# A nanobody against a Proteus DUF6694 family lipoprotein

The target was a DUF6694 family lipoprotein from Proteus, possibly a single domain of it. All structures and binding effects here were computed, and none has been tested experimentally.

Target sequence: MKKFLTVAVLSLFLIGCGEAKFKASSTDEIKQSMQLMKEELPAEQFAQLQKAVLKAMFEVGSTKGSDQEKQQLFKDKLDGKTAKEIIEMAEKK

Starting nanobody: QVQLQESGGGLVQAGGSLRLSCAASGSISDFLFVGWYRQAPGKQREFVAISFFGVTDYAGSVKGRFTISRDNAKNTVYLQMNSLEPEDTAVYYCNVWQDGRNYWGQGTQVTVSA

Predicted complex (target, then binder):
């Protein structure tokens, strides 16, 4: 094992490769993703993630459509993304 | 399924305070996206407050006067309403978004007299 394991201890929880990815298919998965990323991120970056996810919820909520269509749009915005990707997405204008 | 019940509404004079409660039951184990909305007679339902993992946001008309909070051990969400104005008169609804469904309570009436 390379020395990188000591720097990325939390990434040992991941199946596959890379940083933790947000799972947005259910409330339990969203909760688990937020809790995992809370443990991975400095407090300031986690606060940015919290605001980014809330912004995505507001954007989806303002669209027309059924609850199922809104759930799919929310999933499309967040599912499979890293915390950094989500934060950067929310910072775009 | 989730069932929501609001309480704590009533009649109050302008400048007064009320605290609304929303008790959740059923299959909900955590409040990820919880909020408060209100509907005045003849108007569309409008956003008041939302909470997600310790982050909150408010409609501009209530910011600084209203505070959303929750007690996860009791499965209860609160709305503290201070400095009430007659324009705050409405039926207030609790909302939970869980697993692609919006759940709503039956509402509690808040009436603010001049």
């Amino acid at each position: 094992m390379k020395k990188f394991l000591t720097v990325a201890v939390l990434s040992l929880f991941l199946i596959g490769c890379g940083e933790a990815k947000f799972k947005a298919s259910s409330t339990d998965e969203i909760k688990q993703s937020m809790q995992l990323m809370k443990e991975e991120l400095p407090a300031e970056q986690f606060a940015q993630l919290q605001k980014a996810v809330l912004k995505a919820m507001f954007e989806v909520g303002s669209t027309k459509g059924s609850d199922q269509e809104k759930q799919q749009l929310f999933k499309d915005k967040l599912d499979g993304k890293t915390a950094k990707e989500i934060i950067e997405m929310a910072e775009k204008k | 399924q989730v069932q929501l019940q609001e309480s704590g509404g009533g009649l109050v004079q302008a400048g007064g305070s009320l605290r609304l409660s929303c008790a959740a039951s059923g299959s909900i184990s955590d409040f990820l996206f919880v909020g408060w909305y209100r509907q005045a007679p003849g108007k569309q339902r409008e956003f008041v407050a939302i909470s997600f993992f310790g982050v909150t946001d408010y409609a501009g008309s209530v910011k600084g006067r209203f505070t959303i909070s929750r007690d996860n051990a009791k499965n209860t969400v609160y709305l503290q309403m201070n400095s009430l104005e007659p324009e705050d008169t409405a039926v207030y609804y609790c909302n939970v978004w869980q697993d692609g469904r919006n759940y709503w309570g039956q509402g509690t009436q808040v009436t603010v007299s001049a």

Residues are numbered sequentially along each chain, not by an antibody scheme. Replacements always refer to the binder.

The starting design sat on a mostly helical surface. Binder F33, F47, I50, F52 and W97 covered a hydrophobic patch that included target I30, M34, V53, L54, M57, F58 and F74. Around it, binder D30 formed a salt bridge with target K31, while binder D99 and N102 hydrogen-bonded to target T27 and D67, respectively. Each design was built on the baseline, the best design up to that point, and compared with it.

## The hydrophobic patch

The first design made F52→L in CDR2, where the phenylalanine had rested on target I30, M34 and V53. The predicted affinity was lowered, and the baseline stayed. The variant could not be placed reliably, so no new contacts could be read. Leucine may have covered this surface less well than the ring.

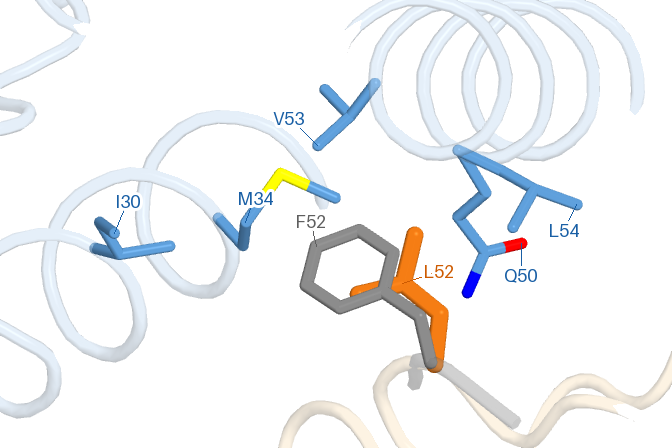
F52→L beside target I30, M34 and V53, with the old side chain gray, the new one orange and target residues blue. The close-ups each come from a single predicted structure, whose polar contacts are dashed; the text follows the consensus of the predictions, so the two can differ.

The next design combined F33→W, F52→L and G54→S. F33 had touched target M57 and F74, F52 had the contacts just described, and G54 had grazed target Q50. Introducing all three lowered the predicted affinity, and they were dropped. The pose was again uncertain. Since F52→L had been unfavorable alone, little could be inferred about the other two.

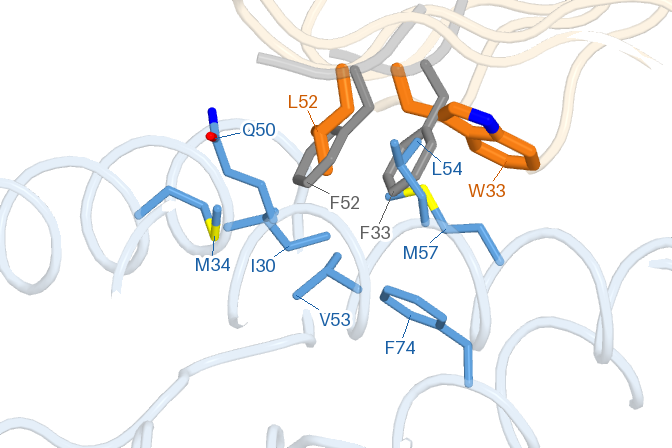
F52→L and F33→W near target I30, M34, M57 and F74.

## CDR3 and the polar rim

L32→M, W97→Y and D99→S came together. L32 had lain against target T27, I30 and K31, W97 against target M57, Q71 and F74, and D99 had hydrogen-bonded to target T27. The modeled consequence was preserved binding, and the baseline was kept. M32 only brushed target T27, Y97 retained target M57, and S99 held a backbone hydrogen bond to target T27. The lost contacts were apparently dispensable in this combination.

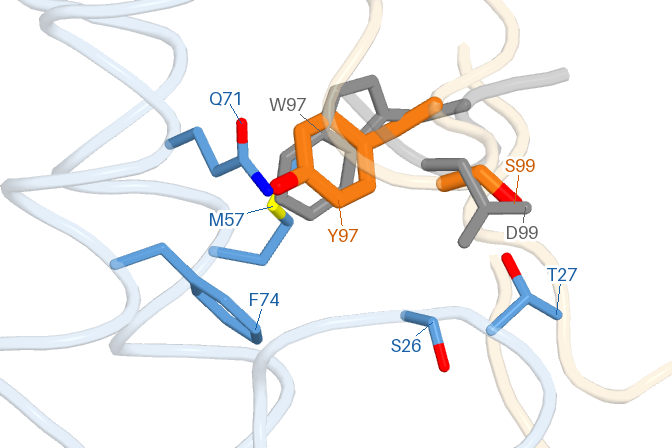
W97→Y and D99→S with target T27, M57, Q71 and F74.

N102→S shortened a residue that had hydrogen-bonded to target D67 through both side chain and backbone. With this replacement, the predicted association seemed to hold, and the baseline was unchanged. Serine kept the backbone bond, suggesting that the asparagine side chain had added little.

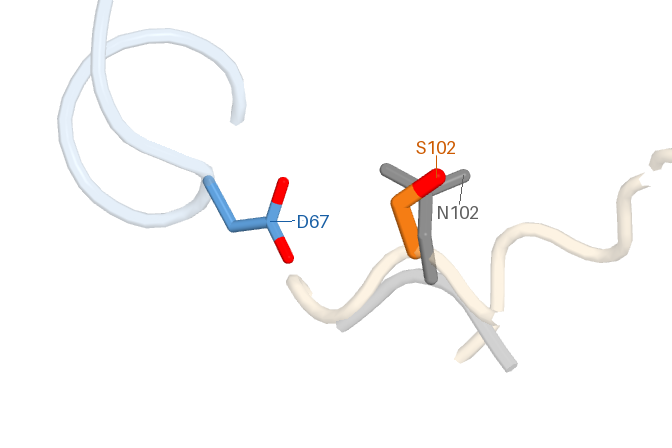
N102→S next to target D67.

## The CDR1 and CDR2 contact surface

Consider D57→Y, at a CDR2 aspartate that had leaned on target F58. Relative to the baseline, the predicted affinity was raised, and the replacement was carried forward. The tyrosine settled against target L54. An aromatic ring probably suited this nonpolar surface better than a carboxylate, which is costly to shield from water.

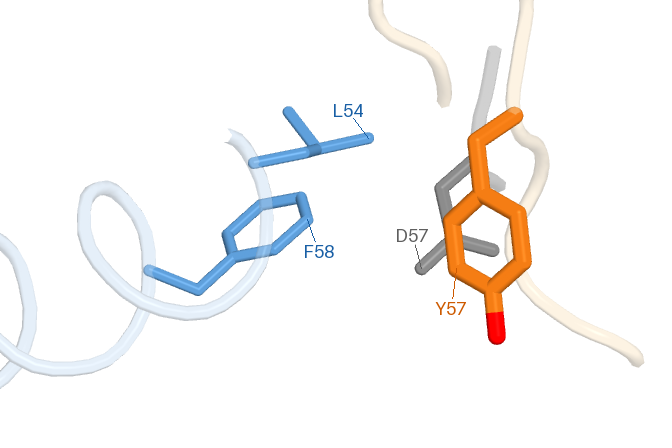
D57→Y beside target L54 and F58.

F33→D replaced a CDR1 ring that by then contacted target L54, M57 and F74. Introducing it lowered the predicted affinity, so F33 stayed. Aspartate reached only target M57, which binder F52 now also touched. The likely cost was losing hydrophobic coverage while placing a charge among nonpolar residues.

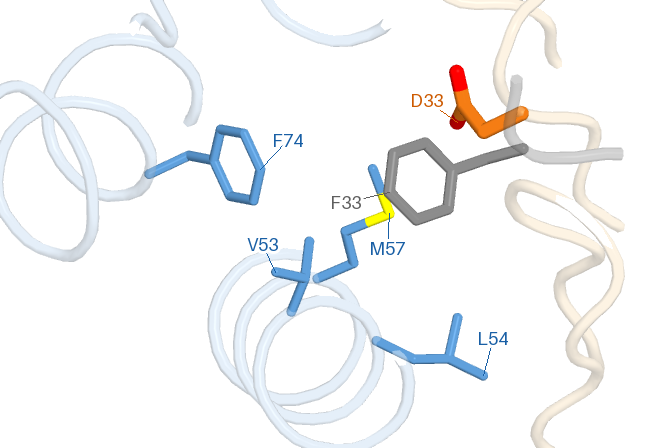
F33→D among target V53, L54, M57 and F74.

F31→Y added a hydroxyl to a CDR1 residue with no consistent target contact. The computed consequence was greatly strengthened binding, and this design became the baseline. Y31 lay against target K31, and the interface shifted. Binder F33, Y57 and W97 gained target V53, F58 and D67, respectively, while binder L32 lost target I30 and K31 and binder F53 lost target Q35. A polar tip may suit the lysine's surroundings, although the gain could also have come from the wider rearrangement.

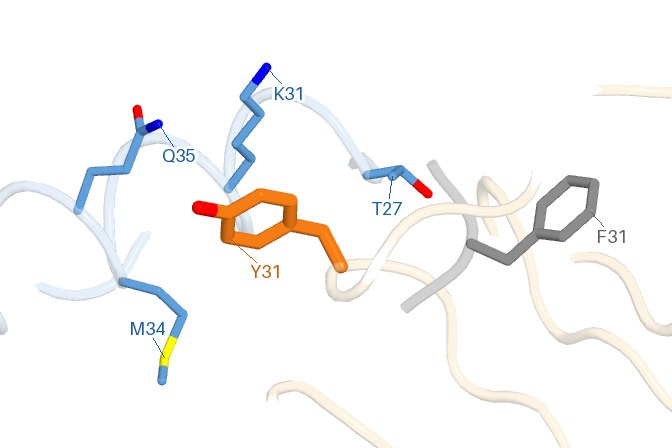
F31→Y near target T27, K31, M34 and Q35, with the old binder laid onto the new pose.

## The aromatic contacts of CDR3 and CDR2

W97→L removed an indole that spanned target M57, D67, K70 and Q71. With it, the predicted association seemed to deteriorate sharply, and tryptophan was retained. Leucine touched only target M57. Tyrosine had been tolerated with similarly reduced contacts, though in an earlier baseline and with other replacements, so a broad ring may have mattered more than any particular contact.

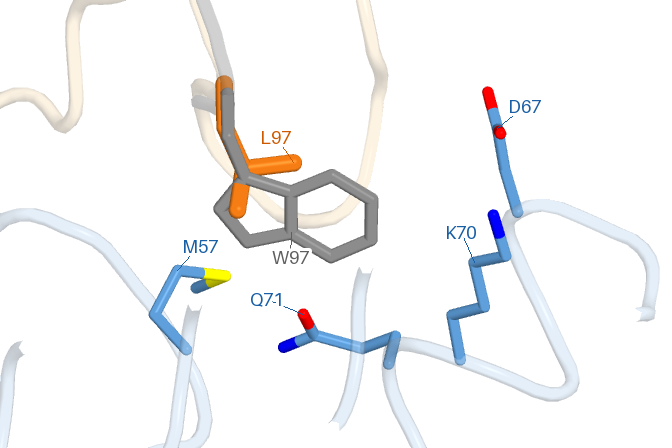
W97→L with target M57, D67, K70 and Q71.

Consider F52→R, where the ring had been nestled among target I30, M34, V53 and L54. The predicted affinity fell far below that of the baseline, which stayed. No dependable pose emerged. In this sequence context, a flexible, charged side chain apparently could not stand in for the ring.

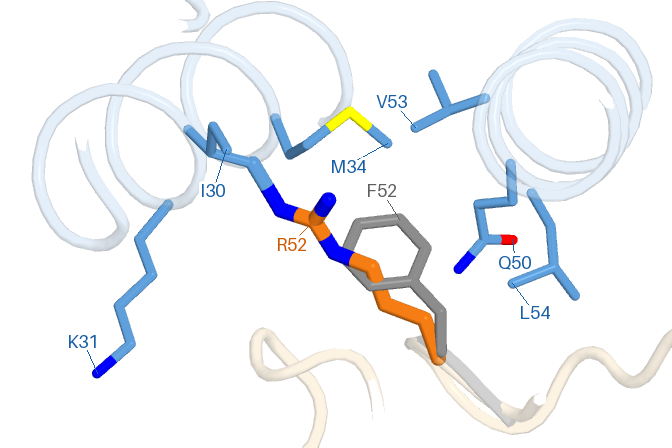
F52→R near target I30, M34, V53 and L54.

F52→D, V55→A and Y57→I were all in CDR2. F52 had the same contacts, V55 had met target Q50 and L54, and Y57 had covered target L54 and F58. Introducing the set greatly lowered the predicted affinity, and it was discarded. The binder's placement was unresolved. Removing two rings and trimming the valine plausibly stripped away too much nonpolar surface, but their shares could not be separated.

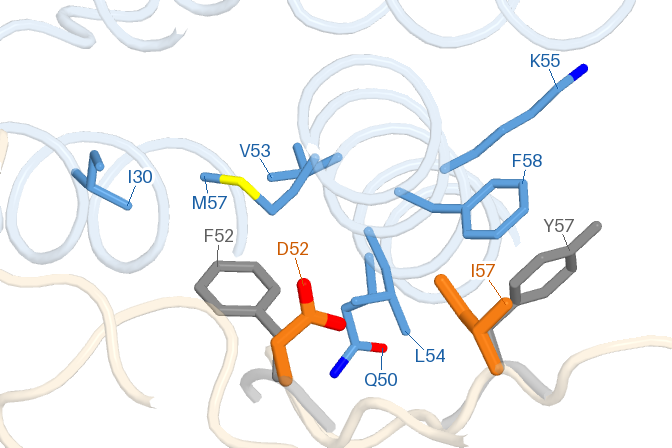
F52→D and Y57→I near target I30, V53, L54 and F58, with the variant laid onto the earlier design's pose.

## Position 52 and its neighbors

Another design joined L32→V, F52→R and Y58→E. L32 had touched target T27, F52 still sat among target I30, M34, V53 and L54, and binder Y58 had no regular contact. The modeled consequence was strengthened binding, and all three entered the baseline.

V32 skimmed target T27, R52 lightly touched target I30, K31, M34 and L54, and E58 remained out of contact. Binder F53 lost target M34, F46 and its backbone bond to target Q50. These contacts did not explain the gain. Because F52→R alone had been strongly unfavorable on the same baseline, its effect evidently depended on one or both accompanying replacements.

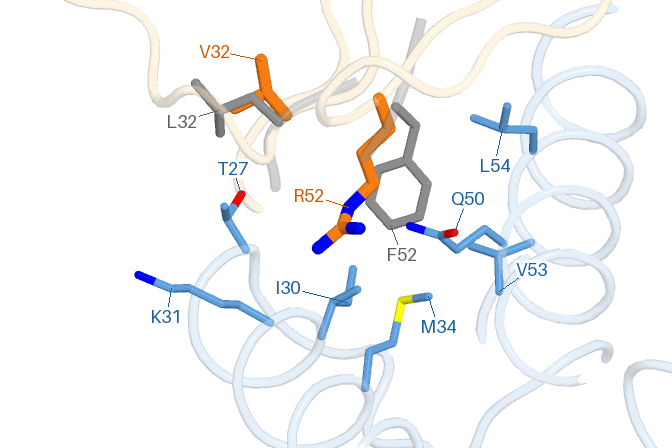
F52→R and L32→V with target T27, I30, K31, M34 and L54.

R52→V then shortened the arginine that had those light contacts. With valine, the predicted association seemed to deteriorate markedly, and R52 stayed. V52 rested on target L54, and binder F53 picked up target I30, M34 and the backbone bond to target Q50. However, binder F33 lost target L54, and binder V55 and T56 lost target K51. Arginine may have supported a better seating of CDR2; being hydrophobic was not enough here.

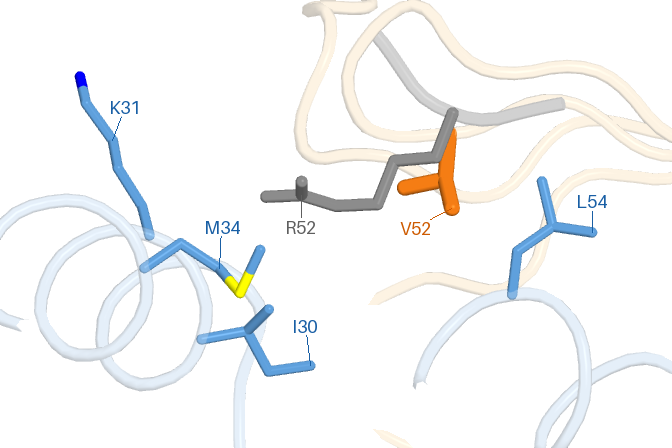
R52→V beside target I30, K31, M34 and L54.

Consider Y57→N, at the tyrosine lying across target L54 and F58. The predicted affinity was greatly lowered, and the baseline stood. Although the model gave no trustworthy pose, the result agreed with the earlier aspartate in suggesting that a short polar side chain served this spot poorly.

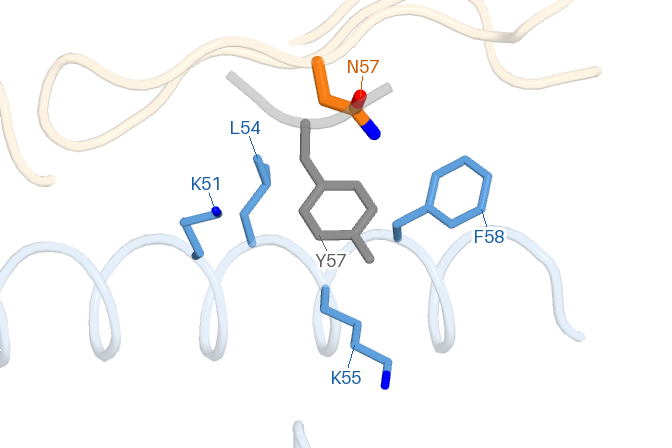
Y57→N near target K51, L54, K55 and F58.

## Across the three loops

Y31→F, F33→L and S51→A were tested together. Y31 had contacted target K31, F33 had reached target V53, L54, M57 and F74, and S51 had brushed target L54. Introducing them sharply lowered the predicted affinity, and none was kept. The binding geometry was uncertain. Undoing F31→Y and losing the ring at 33 were both plausible causes, but neither was isolated.

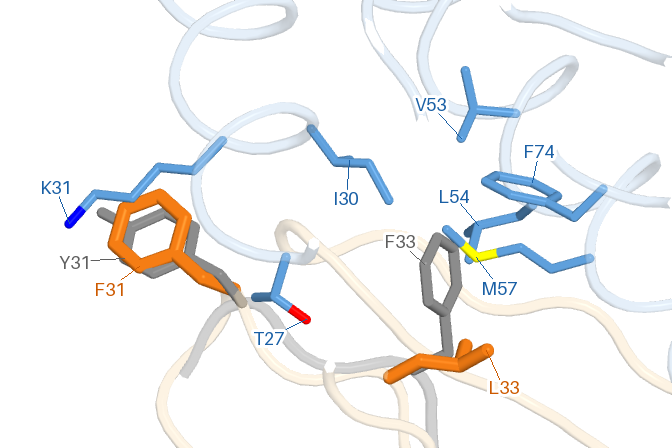
F33→L and Y31→F with target K31, V53, L54, M57 and F74.

R52→W, W97→L and G100→Y formed the next design. R52 had its light contacts, W97 had touched target M57, K70 and Q71, and G100 had grazed target D67 and Q71. The computed consequence was much weaker binding, and the baseline remained.

W52 met target M34, Q50 and V53. Y100 touched target A24, S25, Q71 and F74 and hydrogen-bonded to the backbone of target A24. L97 kept only target M57, and binder T56 again lost its bond to target K51. The new contacts may have failed to offset W97→L, which had already been costly alone.

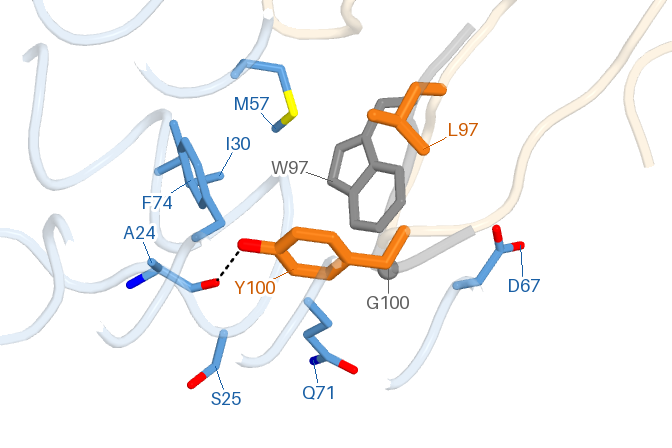
G100→Y and W97→L near target A24, S25, M57, Q71 and F74.

## The charged edges

Y31→E changed the residue lying against target K31. With glutamate, the predicted association seemed to hold, and Y31 was retained. E31 also lay against the lysine, without a modeled salt bridge. A ring therefore appeared unnecessary, and a polar end may have been what tyrosine and glutamate offered over phenylalanine.

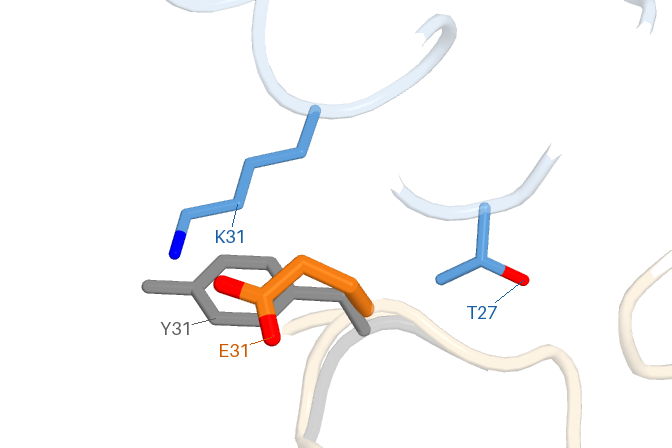
Y31→E beside target T27 and K31.

Consider R101→L, at a CDR3 arginine that had formed a salt bridge with target D67. The predicted affinity was neither raised nor lowered, and the baseline was kept. Leucine made only glancing contact with target D67, and binder Y37 lost target G61. The salt bridge probably contributed little, as is common where water competes for both charges.

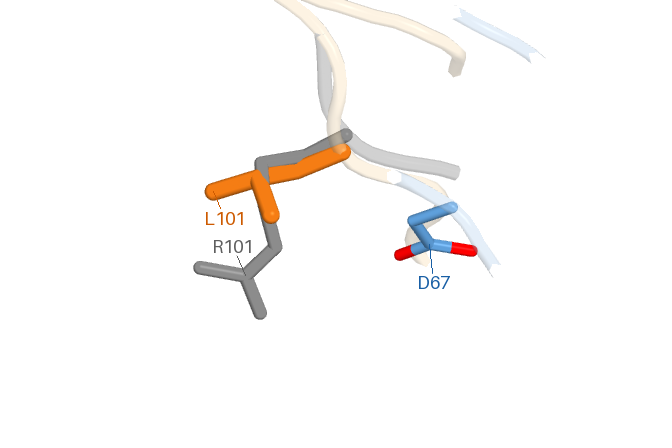
R101→L next to target D67.

## The resulting complex

The best design carried F31→Y, L32→V, F52→R, D57→Y and Y58→E. It was predicted to bind far better than the starting nanobody, with a confidently modeled interface.

Final nanobody: QVQLQESGGGLVQAGGSLRLSCAASGSISDYVFVGWYRQAPGKQREFVAISRFGVTYEAGSVKGRFTISRDNAKNTVYLQMNSLEPEDTAVYYCNVWQDGRNYWGQGTQVTVSA

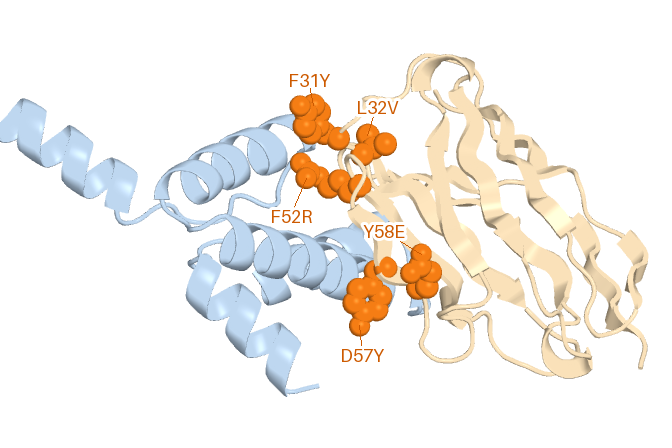
The whole final complex, with the target pale blue, the binder pale orange and side chains that differ from the start as orange spheres.

## What the target wants from a binder

The predictions favored broad nonpolar coverage of target V53, L54, M57, F58 and F74, carried by aromatic side chains at binder positions 33, 57 and 97. Binder F47, I50 and V55 added to that surface but were never tested individually. Facing target K31, binder position 31 did well with tyrosine or glutamate.

Binder position 52 depended on context. Phenylalanine was preferred to leucine or arginine as single replacements, yet arginine was favored alongside V32 and E58, where valine could not take its place. Those three residues are best carried together.

The predictions argued against aspartate at binder position 33, short polar side chains at 57 and leucine at 97. The rim was more forgiving: binder positions 101 and 102, facing target D67, each gave up side-chain bonding with little predicted change.